The target is the type-1 fimbrial protein, C chain, of Escherichia coli O6:H1: AVTTVNGGTVHFKGEVVNAACAVNTNSFDQTVNLGQVRSERLKVDGAKSNPVGFTIELNDCDSQVSAGAGIVFSGPAVTGKTDVLALQSSAAGSATNVGVQITDHTGKVVPLDGTASSTFTLTDGTNKIPFQAVYYATGQATAGIANADATFKVQYQ

The starting design is a 70-residue minibinder: DELQEVGIEFIKTMYRLFESEPDDELAERYWNEYQGRFVAIGNAEDQGLISDEEAIAAKEEVIRKVKALQ

The predicted pose of the binder on its target:
């Protein structure tokens, strides 16, 4: 005999674009694990955790359409720090006095004010662009959950 | 901060590798290998298993190995 039970829901998400490249599926919605960081490393404004790299991969690029690109990261910024991404929660149990800072492939910090990362040259086909993320202390950080979300857009030149 | 400078140097080095490596699968394997080592060193330092100086030295060695691929 066959037994059938209710399952769940599958969501399909994506985008069709008019652009030089398509964002690789793994880059489209990725999670960067910054790990656990002891508050002892985040005691004062400007202290940073060990950096963790991530990439944004662009596929099917046509350099004749656009010769270069940059990445615009968007999300809530820490008050007074346009280059520090605020954590997604301020509820009890969340870490305080800490956010996430992103550095691009040239070593420059990428702000959250609509300014793109340093331009990278597009070659035909696949372009893989590395970045780094760190926890950035905005004071003496307190222990807690330290998750943040940013969206990104590709700004073609 | 010396730890941040090493991190930046790693990213710059990986970007140069990606620019020079036409085989996408090989580039991905290099990223997984060397980024993985970089993170593992950071985790060990965060856990107190190695000192800051030991972590910097180990990360510099990872960078040297990546540069040797070019």

The site spans strands and loops of the target. Binder helix 1 lies against target H105 to G107 and P130 to Q132. Helix 2 crosses the target strand at G53 to T55 and, with helix 3, presents polar and acidic side chains to target N50 and R41. All structures, and all gains or losses in binding, are computed rather than measured. Each candidate is made from and compared with the working design, the best sequence up to that point.

## Candidate 1: I8T+Q35N

I8T+Q35N is predicted to strengthen binding. In helix 1, T8 rests against target G107 as isoleucine does. In helix 2, N35 keeps glutamine's packing and hydrogen bond with the backbone of target G53. Smaller side chains may fit better against these glycines, but the unchanged contacts do not explain the gain, and neither substitution can be credited alone. Both enter the working design.

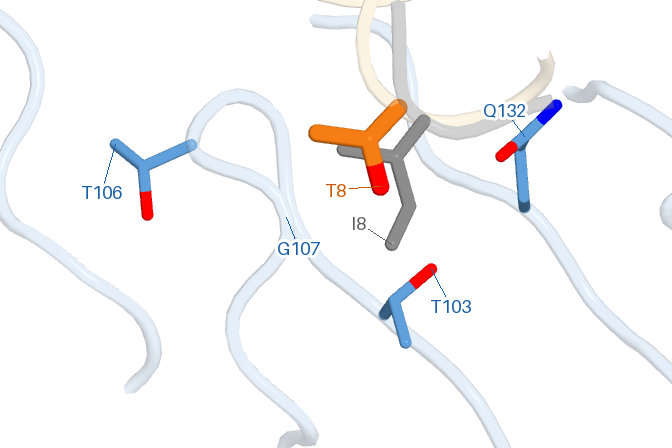
Binder I8T beside target T103, T106, G107 and Q132, with the old side chain gray, the new one orange and target residues blue. In every panel, a dashed line is a polar contact in that particular model; the text follows the consensus of the predictions, so the two can differ.

## Candidate 2: L3Q+D24Y

L3Q+D24Y is predicted to weaken binding, though with some doubt. Binder position 3, in helix 1, only grazes the target with either side chain. In helix 2, Y24 still lies against target T126 but lacks aspartate's hydrogen bond to it. That loss may outweigh a new backbone hydrogen bond between binder D46 and target R38. The pair is set aside.

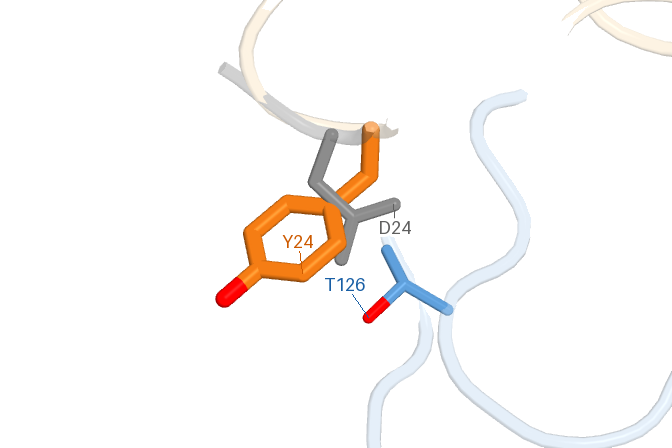
Binder D24Y beside target T126.

## Candidate 3: Q47W

Q47W leaves predicted binding about the same. Binder Q47, in helix 2, has no lasting contact with the target, whereas tryptophan hydrogen-bonds to the backbone of target Q36 and leans on R38. Meanwhile, binder Q4 loses its packing against target K48, so the changes may cancel. The working design keeps Q47.

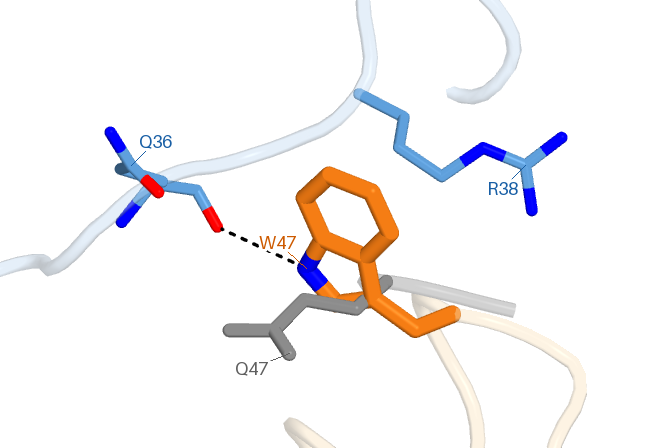
Binder Q47W with target Q36 and R38.

## Candidate 4: E19K

E19K is predicted to strengthen binding. Glutamate at this helix 1 position has no stable partner on the target. Lysine hydrogen-bonds to target N127 and the backbone of T121, and binder Y15 gains its own bond to that backbone. Lysine's long side chain ends in a hydrogen-bond donor, which plausibly reaches acceptors that glutamate cannot use. K19 is carried forward.

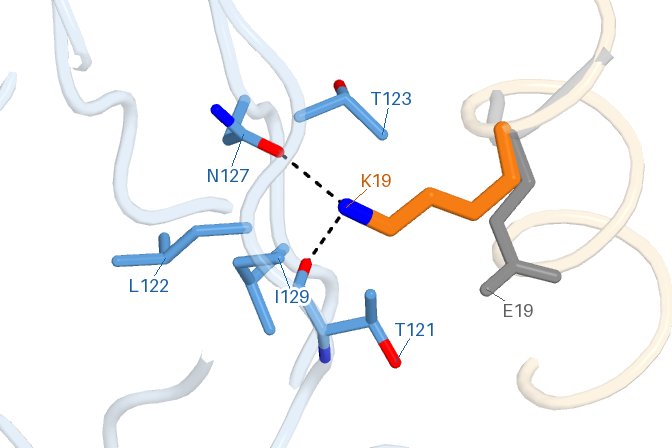
Binder E19K near target T121, L122, T123, N127 and I129.

## Candidate 5: E45D+K59Y

Together, E45D+K59Y are predicted to strengthen binding. D45, in helix 2, preserves the salt bridge to target R41 and the hydrogen bond to N50, while Y59, in helix 3, takes over lysine's bond to target N50. The differences appear nearby. Binder D46 now bonds to target R38 backbone to backbone, replacing its earlier hydrogen bond there, and packs against S49. Binder Q47 settles against target Q36. The pair may seat this end of helix 2 more closely, and both substitutions are retained.

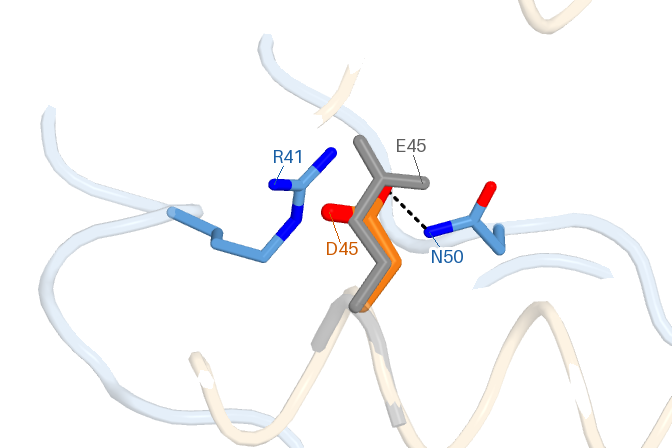
Binder E45D with target R41 and N50.

## Candidate 6: N35Y

N35Y is predicted to weaken binding greatly. Tyrosine keeps the contacts with target G53 and also reaches V52, but binder V39 loses target V52, binder D46 no longer packs against target R41, and the backbone of binder G7 loses its hydrogen bond to target Q132. Helix 1 gains some packing on target I129 and F131. Such scattered changes suggest that the ring is too bulky for this spot and shifts the binder. N35 stays.

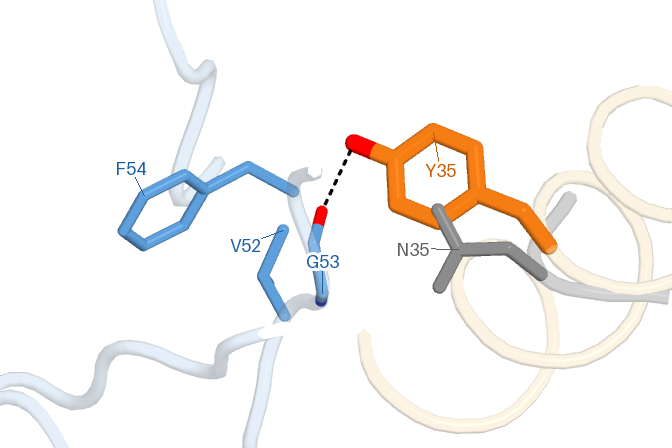
Binder N35Y beside target V52, G53 and F54.

## Candidate 7: G7H+K12S

G7H+K12S, both in helix 1, are predicted to weaken binding. H7 retains the backbone hydrogen bond to target Q132, bonds to N50 and packs against N50 and P51. S12 gives up lysine's packing on target T106 and only brushes H105, and binder Q47 loses target Q36. Either the lost packing or crowding where glycine sat could be responsible. Neither substitution is kept.

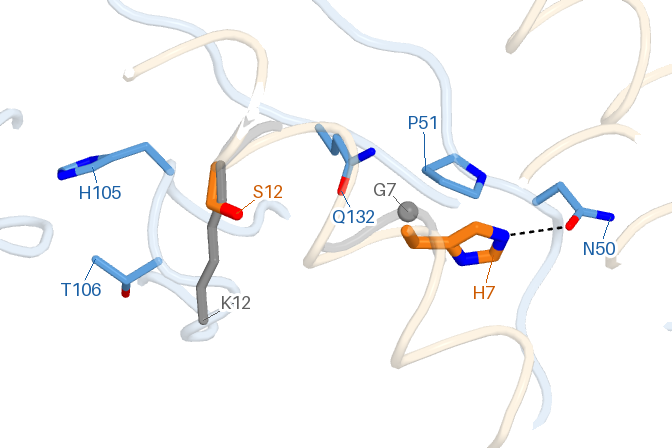
Binder G7H+K12S with target N50, P51, H105, T106 and Q132.

## Candidate 8: F10T

F10T is predicted to weaken binding sharply, and the binder can no longer be placed reliably on the target. F10, in helix 1, makes only glancing contact with target Q132, so its interface contacts do not explain the result. The ring may support the binder's own fold, or β-branched threonine may suit the helix poorly. The working design is unchanged.

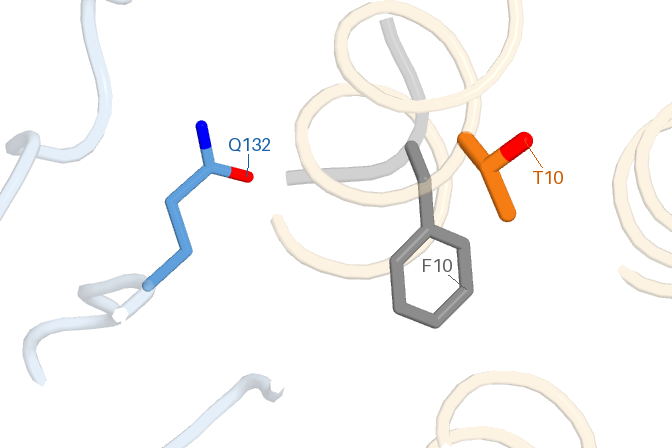
Binder F10T near target Q132.

## Candidate 9: Y15L+N35Q

The combination Y15L+N35Q is predicted to weaken binding. L15, in helix 1, still packs against target H105, F120 and P130 but has no hydroxyl to bond with the T121 backbone. Binder K19 loses its bond to target N127, and binder F18 and W31 both leave target P130. Q35 restores the starting residue, with the same contacts to target G53. Loosening around position 15 plausibly outweighs gains such as a salt bridge from binder D1 to target K48, though the reversion may also contribute. Y15 and N35 remain.

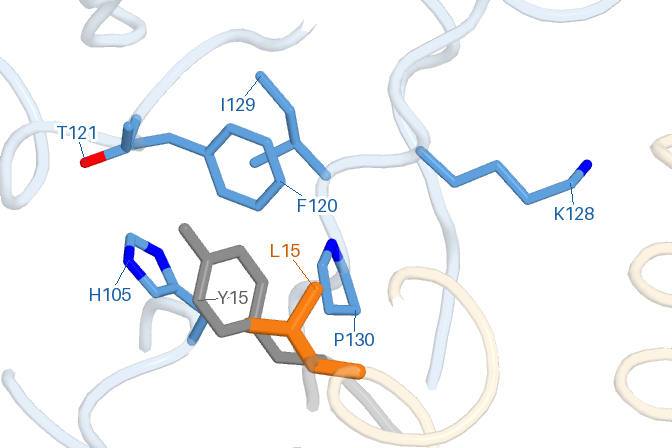
Binder Y15L among target H105, F120, T121, K128, I129 and P130.

## Candidate 10: F10S+F18E

With F10S+F18E, binding is predicted to weaken. S10 gains a hydrogen bond to target Q132, but farther along helix 1, E18 merely skims target K128, where phenylalanine covers both K128 and P130. The bonds from binder Y15 to target T121 and binder K19 to target N127 also disappear. A carboxylate is probably a poor match for this nonpolar patch, although the loss of F10 could matter too. Since this pair fares less badly than F10T, removal of the F10 ring seems insufficient to explain that earlier result. The pair is dropped.

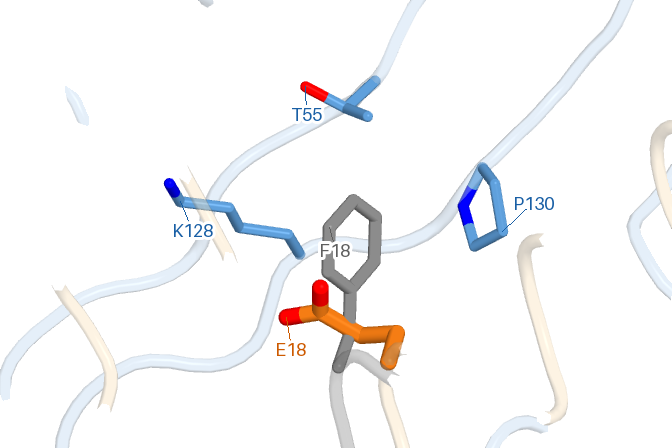
Binder F18E with target T55, K128 and P130.

## Candidate 11: Q4L+D46K

Q4L+D46K is predicted to weaken binding by a large margin. Binder position 4, in helix 1, stays peripheral. Binder D46 forms a salt bridge with target R41, hydrogen-bonds to R38 and N50, and nestles among V37, R41, S49 and N50. Lysine trades all this for a bond to the backbone of target L34. Reversing the charge beside an arginine is the likelier cause, though it is not tested alone. Neither substitution is adopted.

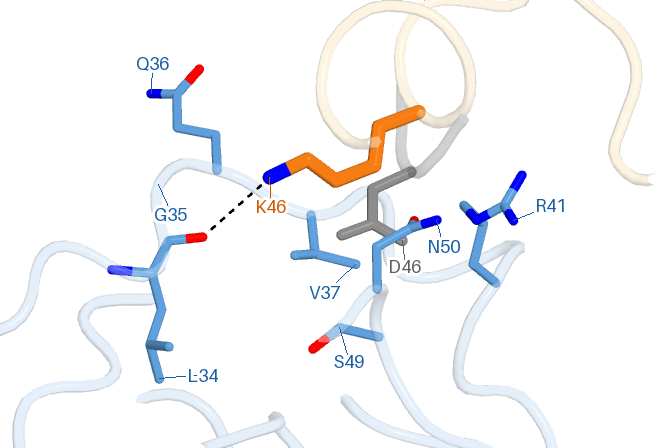
Binder D46K near target L34, V37, R41, S49 and N50.

## Candidate 12: T8N+D46Y

T8N+D46Y is predicted to weaken binding greatly. N8 stays against target G107 and adds a hydrogen bond to Q132. Y46 retains packing on target V37, R41 and N50 and the bond to the N50 backbone, but lacks the salt bridge and the bonds to R38 and the N50 side chain. Binder K12, V39 and Q47 also lose their packing. Taken with D46K, this suggests that the position needs a compact acid. T8 and D46 are kept.

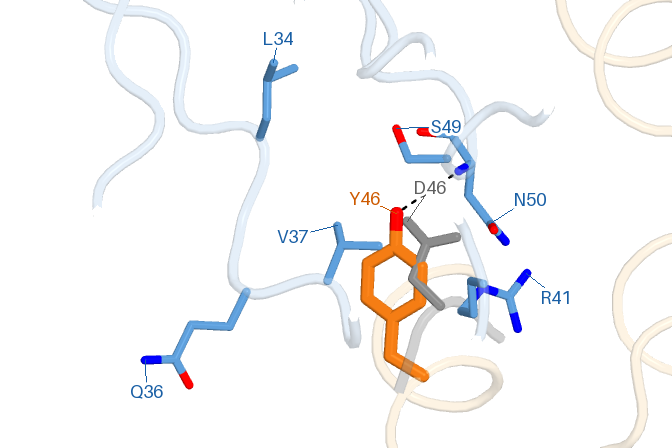
Binder D46Y near target L34, Q36, V37, R41, S49 and N50.

## Candidate 13: D24L+Q47T

D24L+Q47T, both in helix 2, are predicted to weaken binding. T47 lies against target Q36 as glutamine does, though neighboring binder D46 loses its packing on target R41. L24, like Y24 before it, touches target T126 without a hydrogen bond. This hints that the bond matters, but neither candidate isolates position 24. The working design stands.

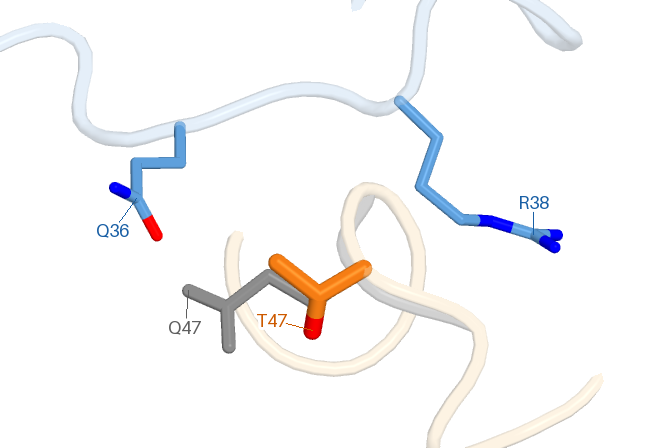
Binder Q47T with target Q36 and R38.

## Candidate 14: F38Y

F38Y is predicted to leave binding essentially unchanged. Either ring at this helix 2 position only grazes target P51 and Q132, and the added hydroxyl finds no partner on the target. Binder I11 gains packing against target F131 without evident benefit. F38 is retained.

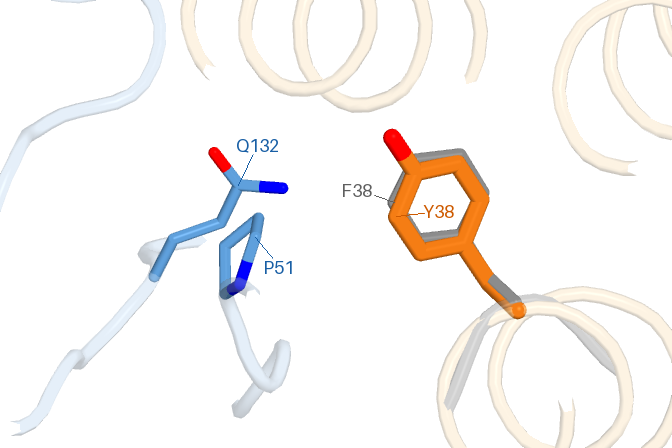
Binder F38Y beside target P51 and Q132.

## The final design

The best design overall is candidate 5, which carries I8T+E19K+Q35N+E45D+K59Y. It is predicted to bind far more strongly than the start, and its interface is modelled with confidence.

Final sequence: DELQEVGTEFIKTMYRLFKSEPDDELAERYWNEYNGRFVAIGNADDQGLISDEEAIAAYEEVIRKVKALQ

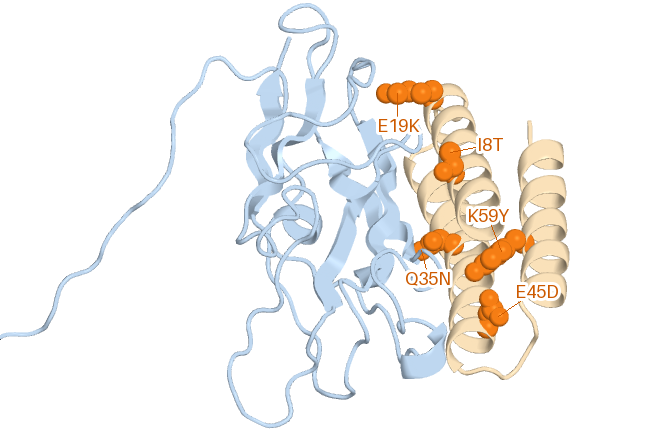
The final complex, with the target pale blue, the binder pale orange and side chains that differ from the start as orange spheres.

The predictions favor a nonpolar patch flanked by well-matched polar groups. Binder I11, Y15, F18 and W31 gather around target P130. Beside them, tyrosine at binder position 15 and lysine at 19 bond to target T121, with the lysine also reaching N127, and aspartate at binder position 24 bonds to target T126. Around target R41 and N50, the favored arrangement is an acidic cluster of binder D45, D46 and D52, accompanied by Y59, with D46 the most extensively engaged. Compact side chains, binder T8 and N35, suit the positions facing target glycines.

The predictions disfavor a bulky ring at binder position 35 and threonine in place of F10. On the less direct evidence of paired substitutions, they also disfavor a basic or aromatic residue at 46, loss of the rings at 15 and 18, a hydrophobic residue at 24, and enlarging G7 while shortening K12. Added contacts alone, as with W47, do not ensure stronger predicted binding.